# Tuning a minibinder against an M23 family metallopeptidase

The target is an M23 family metallopeptidase from Actinomycetes.

Target sequence: MKKLFCVCTCLVFALSRCPTSSAVPHYRFLWPCGYKSRVVRSFAPPAKKWLAGHRGVDLACGRKIFAPAAGTVYFSGNIAGKYVISIKHSEHLRTTYEPVRSDLKKGQSVKKGQFIGTLMPGHHDALHWGALVGRDRYINPLQFLFGPIRLKPL

Starting binder sequence: QDYRRLFELLGKQEFNDDDDFEMVANALLDNYDIYPELVKGFEEFMKKNPEEFEGNEEMSDKLLKRMQSIAKQDQ

This is the structural model for those sequences.
């Protein structure tokens, strides 16, 4: 005699491969522009490490930039002529924002949704938004806006 | 073609700690193809213009070595 069980058994497919899960948080981010924004250049990591590719996304933003999640300012300054701010959200996750001029200093705490700086004029007038795991592993920051979508196993 | 300006800006770059170094190294990867020609150009620029790198010699050499490592990681 066979027993029928609940539809909750769909999780089996998700267990066979762990994708980039070691660094993907379960939190949902806010949009750094303060609103849902048009992606003008998609995340496109390079096929070869020495190529630039696109290690973040470019968003059509207004002038004000906001923290997508709480954290601590990791860096705020100028890099090779470009204003950059970076926020550390956890031991392993940082985000970067350029070209963004900020009055925040390294070590300052920021709250989710807090104003963190002003988008500076550039060649494209877009926000470059990056996410790093550990020292140098780039991931697509858009995934945090929607979360890792898993079939509802529960 | 814009590499001379980049190298001048790198000579003036402030490095207060290893976190700053990592930020600069990552910014290079985000904005430039790290071809062997770029790496050689940076090395030659530093040798020909040592005054541009006063106070930055250790960090600039560390950056050059990082770029050399990246350029050799094909395959």
């Amino acid at each position: 005699m066979k027993k029928l069980f609940c539809v909750c058994t769909c999780l089996v497919f998700a267990l066979s491969r762990c994708p980039t899960s070691s660094a993907v948080p379960h939190y949902r981010f806010l949009w750094p522009c303060g609103y849902k924004s048009r992606v003008v250049r998609s995340f496109a990591p390079p096929a070869k490490k020495w190529l630039a590719g696109h290690r973040g996304v470019d968003l059509a933003c207004g002038r004000k930039i906001f923290a997508p999640a709480a954290g601590t300012v990791y860096f705020s300054g100028n890099i090779a002529g470009k204003y950059v701010i970076s926020i550390k959200h956890s031991e392993h996750l940082r985000t970067t924002y350029e070209p963004v001029r900020s009055d925040l200093k390294k070590g300052q705490s920021v709250k989710k949704g807090q104003f963190i700086g002003t988008l500076m004029p550039g060649h494209h007038d877009a926000l470059h938004w990056g996410a790093l795991v550990g020292r140098d592993r780039y991931i697509n920051p858009l995934q945090f806006l929607f979360g890792p979508i898993r079939l509802k196993p529960l | 073609q814009d590499y001379r300006r980049l190298f001048e800006l790198l000579g003036k770059q402030e490095f207060n700690d290893d976190d700053d170094f990592e930020m600069v190294a990552n910014a290079l990867l985000d904005n430039y193809d790290i071809y062997p020609e770029l790496v050689k150009g940076f090395e030659e620029f530093m040798k020909k213009n040592p005054e541009e790198f006063e106070g930055n010699e250790e960090m600039s050499d560390k950056l050059l070595k990082r770029m050399q490592s990246i350029a050799k990681q094909d395959q």

Nobody has measured binding here, and every structure and outcome that follows is a computed prediction.

## The target's W50 loop and N78–G81 segment

Problem: How would you characterise the impact of the binder mutation D33G on the bound state?

Solution: The modelled bound state is stabilised. In a binder loop, D33 rests against target L51 and hydrogen-bonds to the backbone of A52, whereas glycine only grazes that region. In exchange, binder Y35 takes up a bond to the A52 backbone, and binder L29 settles against target W50. Removing the side chain may let its neighbours fit better. This mutant becomes the template, the best design so far, on which the next mutation is made.

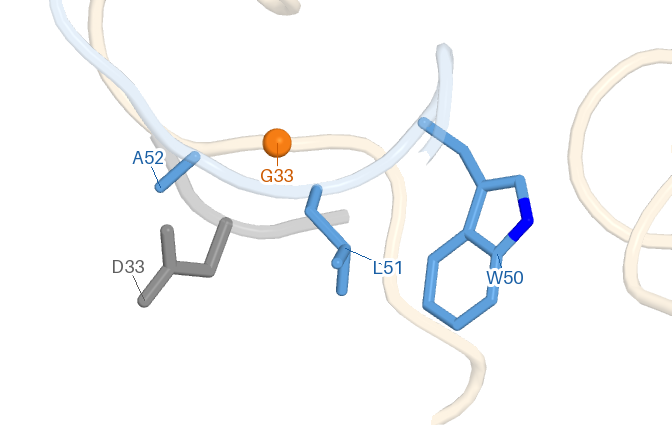
D33G, with the old side chain in gray, the new residue in orange, and target W50, L51 and A52 in blue. Here and below, any dashes link polar atoms that lie close in one sampled model; the description keeps to bonds found in a majority of the models.

Problem: Where does the L9V mutant stand relative to the template in binding the target?

Solution: Behind it, by prediction. L9, on the binder's first helix, lies against target A80 and G81. Valine reaches only A80, and binder D30 also loses its packing against target R55. Leucine's extra length seems useful here, so L9 stays.

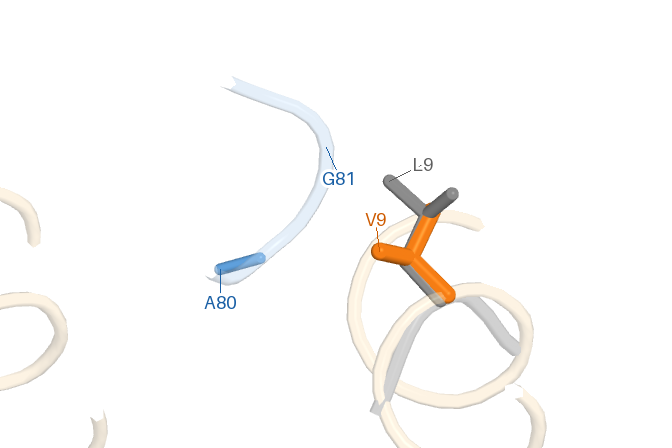
L9V beside target A80 and G81.

Problem: Would Q13V make a stronger or a weaker candidate for binding?

Solution: A much weaker one, the prediction suggests. From a binder loop, Q13 hydrogen-bonds to the target backbone at N78 and A80. Valine's side chain cannot do this, and the mutant cannot be placed reliably on the target. The amide probably helps to locate the binder, and the template keeps it.

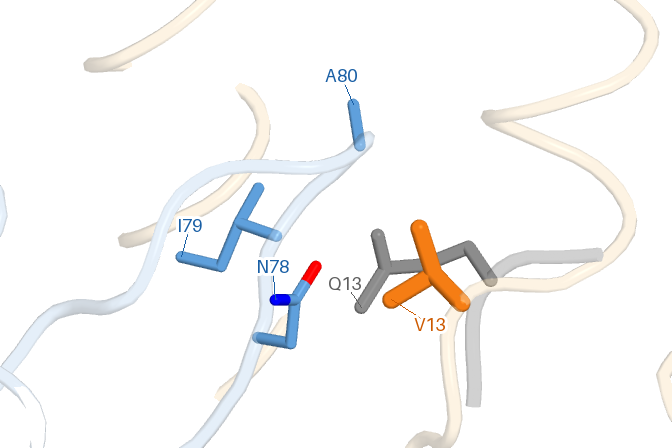
Q13V with target N78, I79 and A80.

Problem: What would you expect I70Q to do to the strength of binding, if anything?

Solution: It is expected to strengthen it. Both isoleucine and glutamine, on the binder's fourth helix, lie against target W50, so the visible differences are elsewhere. Binder Q73 gains a hydrogen bond to W50, while binder A27 and L29 meet target I79 and R55 respectively. Binder D30 gives up its packing and hydrogen bond with R55. The benefit may come from this wider adjustment, and I70Q joins the template.

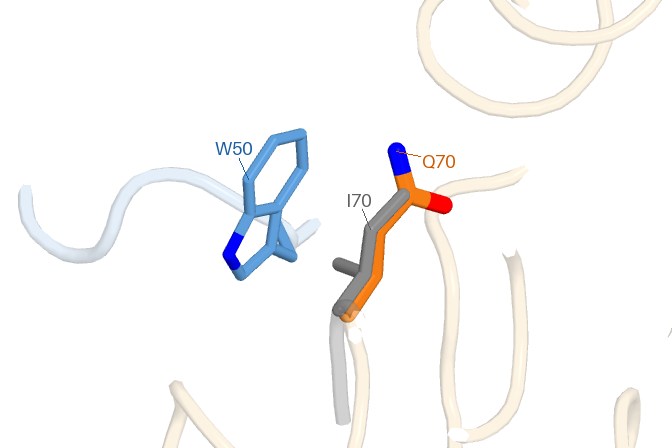
I70Q next to target W50.

Problem: Should Y35L be avoided?

Solution: Yes, predicted binding drops. The binder's loop residue Y35 covers target L51 and A52 and hydrogen-bonds to the A52 backbone, whereas leucine merely brushes W50 and L51. Binder N26 gains bonds to target R135 and Y138, but binder N31 loses its bond to target K82. Hydrophobic character alone apparently cannot replace the tyrosine, which stays.

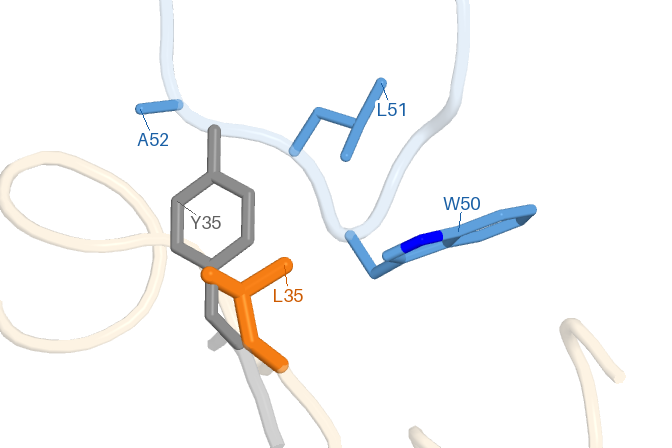
Y35L alongside target W50, L51 and A52.

## The strand surface around target I79, and the W50 loop again

Problem: How would you evaluate the effect of A27F on affinity?

Solution: Computed affinity increases. A27, on the binder's second helix, touches only target I79. Phenylalanine keeps that contact and extends to A80, K82 and V84, while binder Q13 also comes to rest on I79. The ring plausibly covers nonpolar surface that alanine leaves open, outweighing the lost contacts of binder L9 with target G81 and binder D74 with target L51. A27F is carried forward.

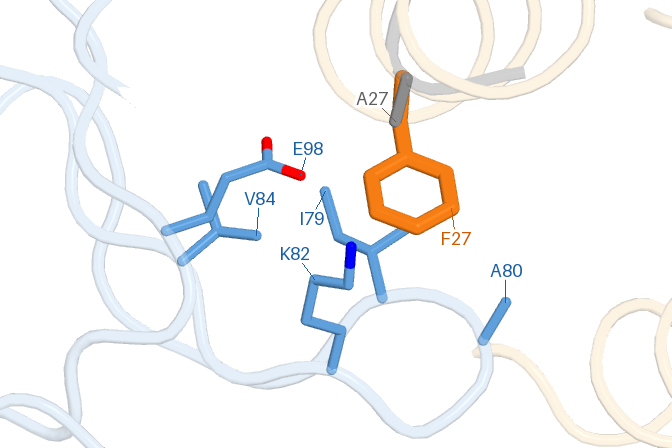
A27F among target I79, A80, K82, V84 and E98.

Problem: What impact does Q70I have on the bound state?

Solution: The modelled complex is strongly destabilised. Restoring isoleucine preserves packing against target W50, but binder Q73 and D74 lose their hydrogen bonds to that residue, and binder D30 returns to target R55. This largely mirrors I70Q, now with F27 present, and suggests that glutamine helps through the bonds its neighbours make. Q70 remains.

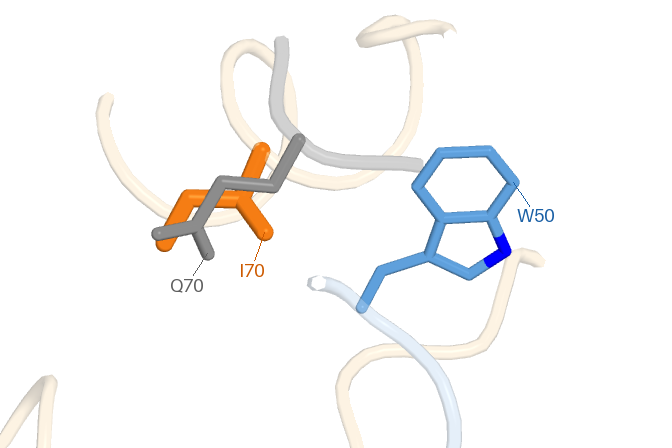
Q70I beside target W50.

Problem: Where would you place G33F relative to the template?

Solution: Far behind it in predicted binding. G33 only skims target W50, L51 and A52, yet with phenylalanine no dependable bound arrangement emerges. Since glycine also outperforms aspartate, this binder loop probably needs either the clearance or the backbone freedom that glycine offers. G33 is kept.

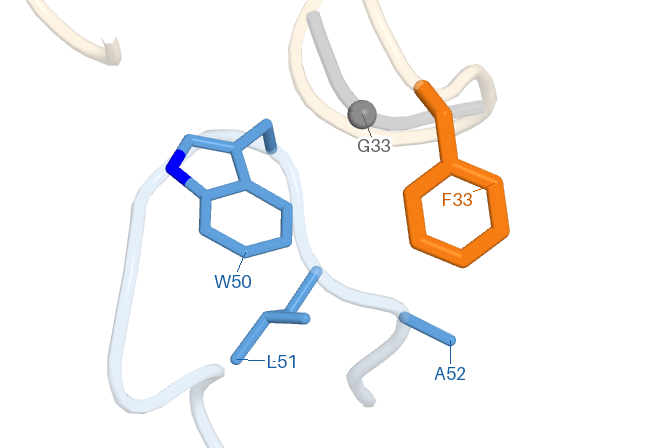
G33F with target W50, L51 and A52.

Problem: Is the V24E mutant a stronger or a weaker candidate?

Solution: Far weaker, as modelled. V24, on the binder's second helix, makes only glancing contact with target I79, and the glutamate mutant finds no convincing position on the target. A likely reason is the cost of bringing a charge close to nonpolar surface. The template retains valine.

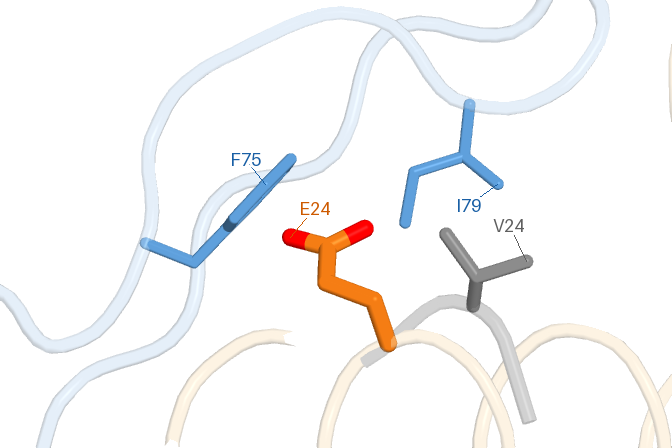
V24E laid onto the earlier design's pose, near target F75 and I79.

## The polar side chains of the binder's second helix

Problem: What, if anything, should N31Q do to binding strength?

Solution: It is predicted to weaken it. Binder N31 hydrogen-bonds to target K82 and E98, and glutamine keeps the same partners, so the local contacts do not explain the result. Farther away, binder Q13 leaves target I79, and binder Q70 and Q73 lose their hold on target W50. The longer side chain may shift the binder as a whole. N31 stays.

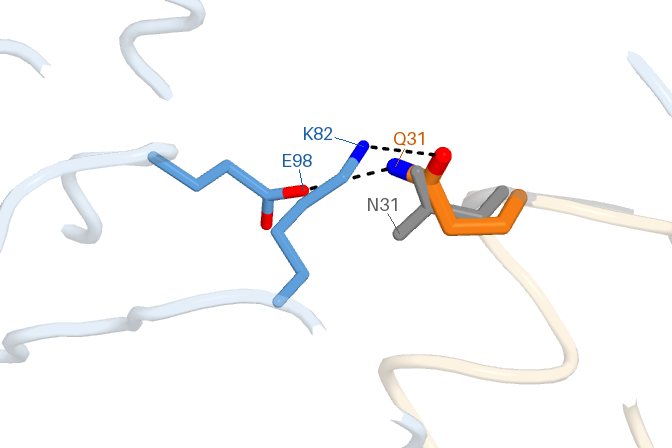
N31Q facing target K82 and E98.

Problem: Is E22L a mutation to avoid?

Solution: Yes, predicted binding falls sharply. Binder E22 forms a salt bridge with target R135. Leucine has no charge to offer the arginine, and the mutant's placement becomes uncertain. The charge pair appears to be an important anchor, so E22 is retained.

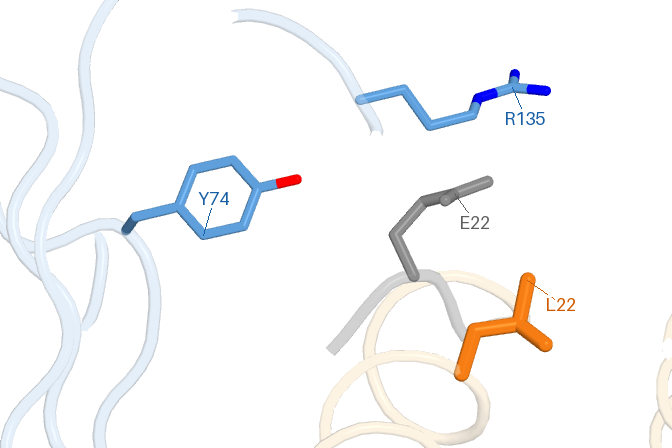
E22L laid onto the earlier design's pose, with target Y74 and R135.

Problem: What is the effect of N26Q on the binder's affinity?

Solution: Computed affinity decreases greatly. Binder N26 sits lightly among target R94, L132, R135 and Y138. Glutamine engages more, bonding to R94 and lying against Y138. However, binder M23 loses contact with target I79, and binder Q73 and D74 lose their hydrogen bonds to target W50. The local gain seems to cost a better fit elsewhere, and N26 remains.

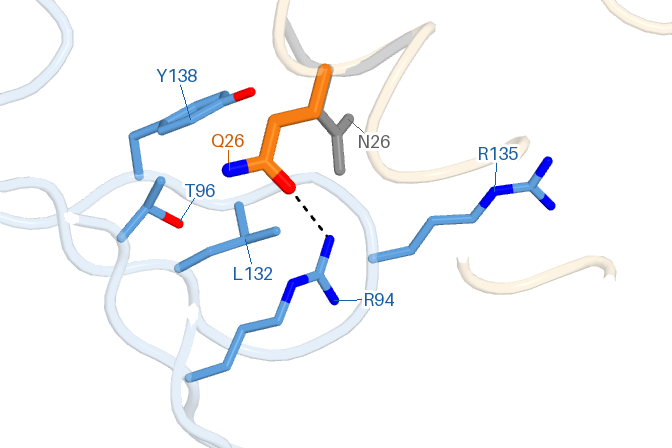
N26Q among target R94, T96, L132, R135 and Y138.

## Across the interface: target I79, W50 and R135

Problem: How would you describe the bound state after Q13M?

Solution: It is markedly destabilised in the prediction. Methionine keeps glutamine's packing against target I79 but cannot reproduce its hydrogen bonds to the N78 and A80 backbone. Binder E22 also loses its salt bridge to target R135, and binder D74 its bond to the target W50 backbone. Together with Q13V, this suggests that the position needs the amide as well as the reach. Q13 is kept.

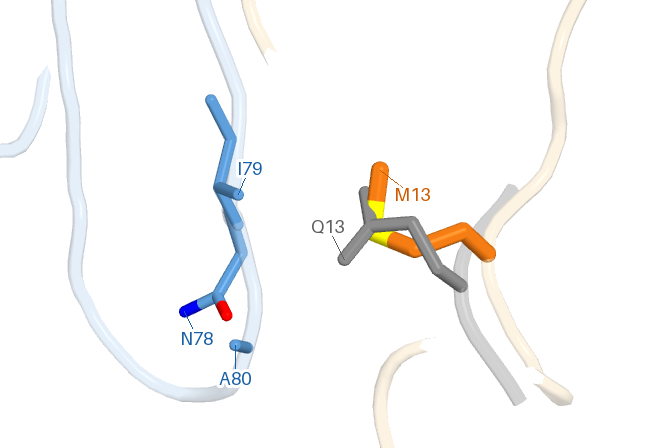
Q13M beside target N78, I79 and A80.

Problem: Does L29Q stand ahead of the template, behind it or level with it?

Solution: Behind it in modelled binding. On the binder's second helix, either side chain lies against target W50 and R55, and the backbone hydrogen bond to R55 survives. Elsewhere, binder D74 loses its bond to the W50 backbone. The unchanged local partners explain little, though a polar amide may suit the tryptophan surface less well than leucine does. L29 stays.

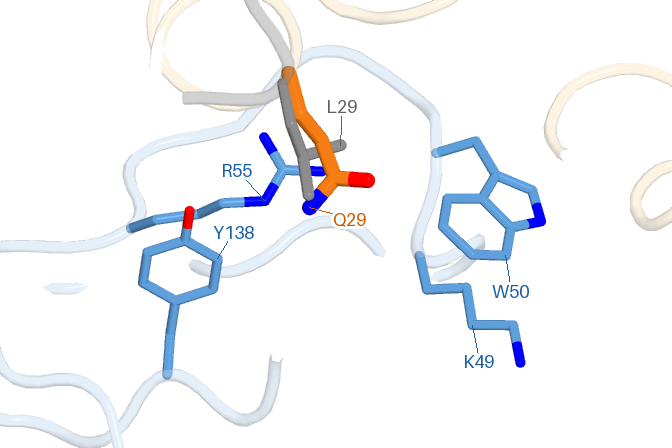
L29Q with target K49, W50, R55 and Y138.

Problem: Would E22D give a stronger or a weaker candidate?

Solution: A weaker one, by prediction. Aspartate preserves the salt bridge to target R135, and binder N26 gains bonds to target R135 and Y138. Meanwhile, binder Q70, Q73 and D74 each lose an interaction with target W50, perhaps because the shorter acid draws the binder towards R135. Keeping the charge costs less than E22L does, but the template keeps glutamate.

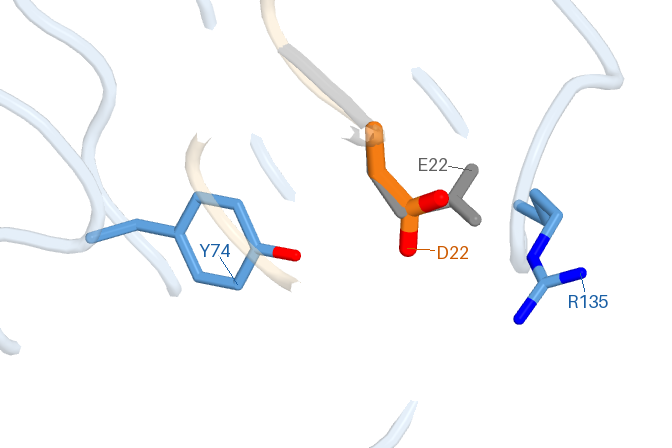
E22D near target Y74 and R135.

Problem: What do you expect D74I to do to the strength of binding?

Solution: It is expected to weaken it considerably. Near the end of the binder's fourth helix, D74 rests against target K48 and W50, bonding through its own backbone to K48 and through its side chain to the W50 backbone. Isoleucine offers only packing, against K49 and W50, while binder L29 and Q70 slip off W50. New links from binder E22 to target Y74 and R94 apparently cannot compensate. The binder retains D74.

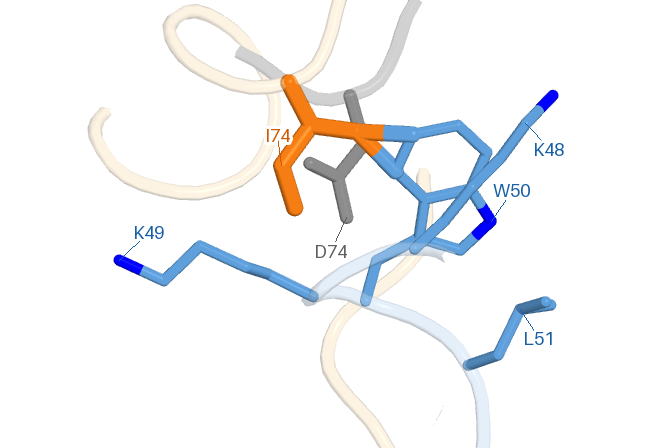
D74I alongside target K48, K49, W50 and L51.

Problem: Should a designer steer clear of Y35A?

Solution: Yes, modelled binding drops steeply. Alanine touches target W50 but gives up tyrosine's packing on L51 and A52 and its bond to the A52 backbone. The losses spread to the bonds of binder Q13, D19 and E22 with target A80, Y74 and R135 respectively. With leucine also falling short, tyrosine's size and hydrogen bonding may both help to seat the binder. Y35 remains.

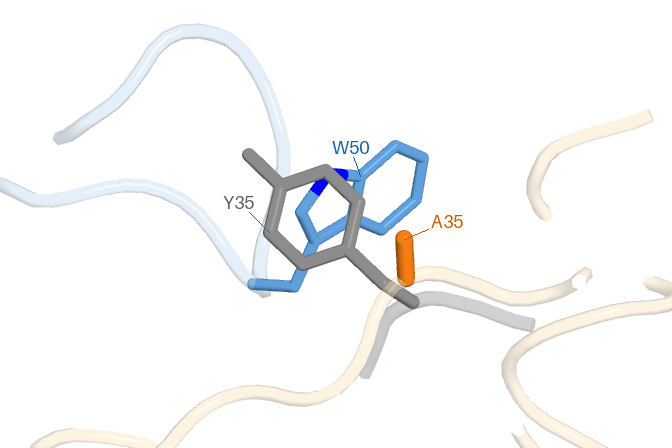
Y35A near target W50, with the old binder laid onto the new pose.

Problem: How do you judge the effect of R66D on affinity?

Solution: Predicted affinity decreases. R66, on the binder's fourth helix, lies near the similarly charged target R135. Aspartate removes that apparent repulsion but finds no lasting partner. Binder E22 gains links to target Y74 and R94, while binder Q13 leaves target I79 and binder Q70 and Q73 leave target W50. The local charges do not account for the outcome, and R66 stays.

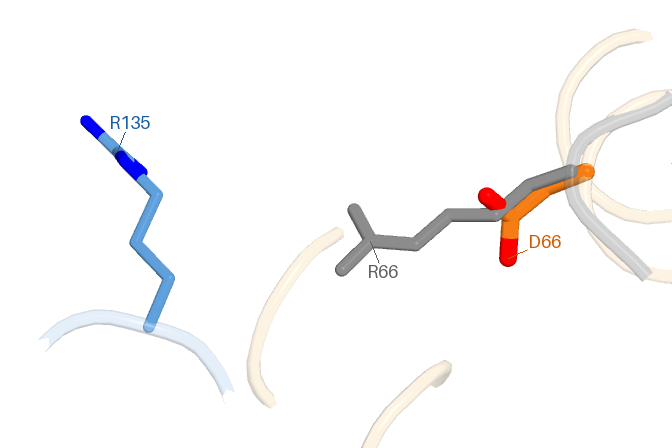
R66D with target R135.

Problem: What becomes of the bound state with L29G?

Solution: It is predicted to be severely destabilised. Glycine removes the binder side chain that lies against target W50 and R55, and no well-defined complex results. It may also loosen the second helix. Either effect would fit the milder penalty for glutamine, which preserves the packing. The template keeps L29.

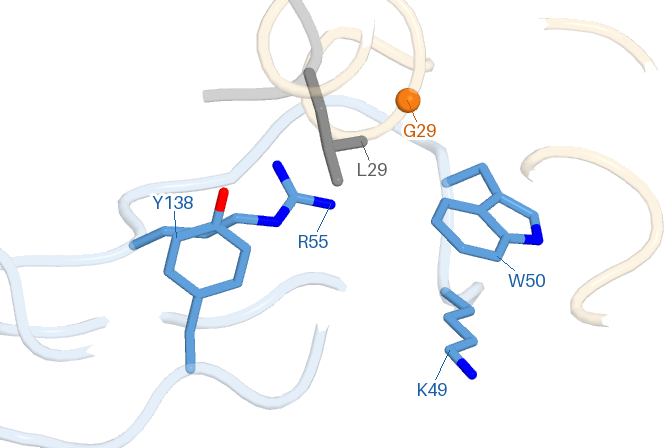
L29G laid onto the earlier design's pose, with target K49, W50, R55 and Y138.

## The interface as a whole

The best design is A27F/D33G/I70Q. It is predicted to be far better than the starting binder, and its interface is modelled with confidence.

Final binder sequence: QDYRRLFELLGKQEFNDDDDFEMVANFLLDNYGIYPELVKGFEEFMKKNPEEFEGNEEMSDKLLKRMQSQAKQDQ

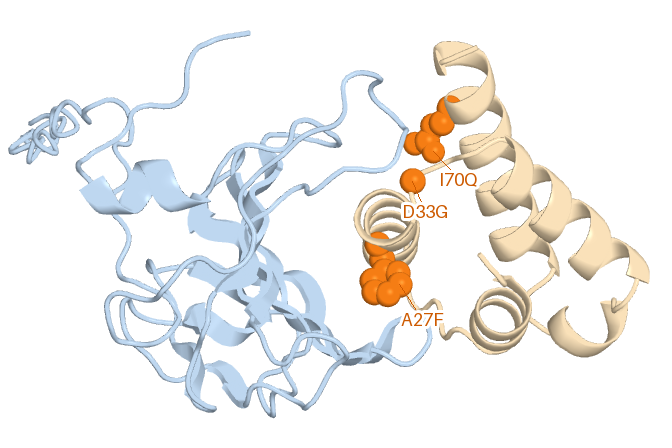
The whole final complex, with the target in pale blue, the binder in pale orange and A27F/D33G/I70Q as orange spheres.

Around target I79, the predictions favour nonpolar coverage edged with hydrogen bonds. On the binder, that means an aromatic ring at 27 alongside M23, leucine at 9, and glutamine at 13 to bond with the target backbone. Nonpolar replacements for Q13 and an acid at 24 fare very poorly.

Around target W50, they favour a binder with leucine at 29, glycine at 33 and tyrosine at 35. On the fourth helix, Q70 and D74 both outperform isoleucine, apparently by supporting hydrogen bonds to the target loop. A nearby tryptophan is therefore not reason enough to make a position hydrophobic. Avoid bulk at 33, and avoid cutting back the side chains at 29 and 35.

Along the binder's second helix, the predictions favour glutamate at 22 opposite target R135, and asparagine at both 26 and 31. Changing the length of any of these by a single carbon lowers predicted binding, even when local contacts survive or grow, as does reversing the charge of binder R66. Each of those mutants also loses interactions with target W50, so the predictions appear to favour side chains that meet their own partners while leaving the fourth helix seated on that loop.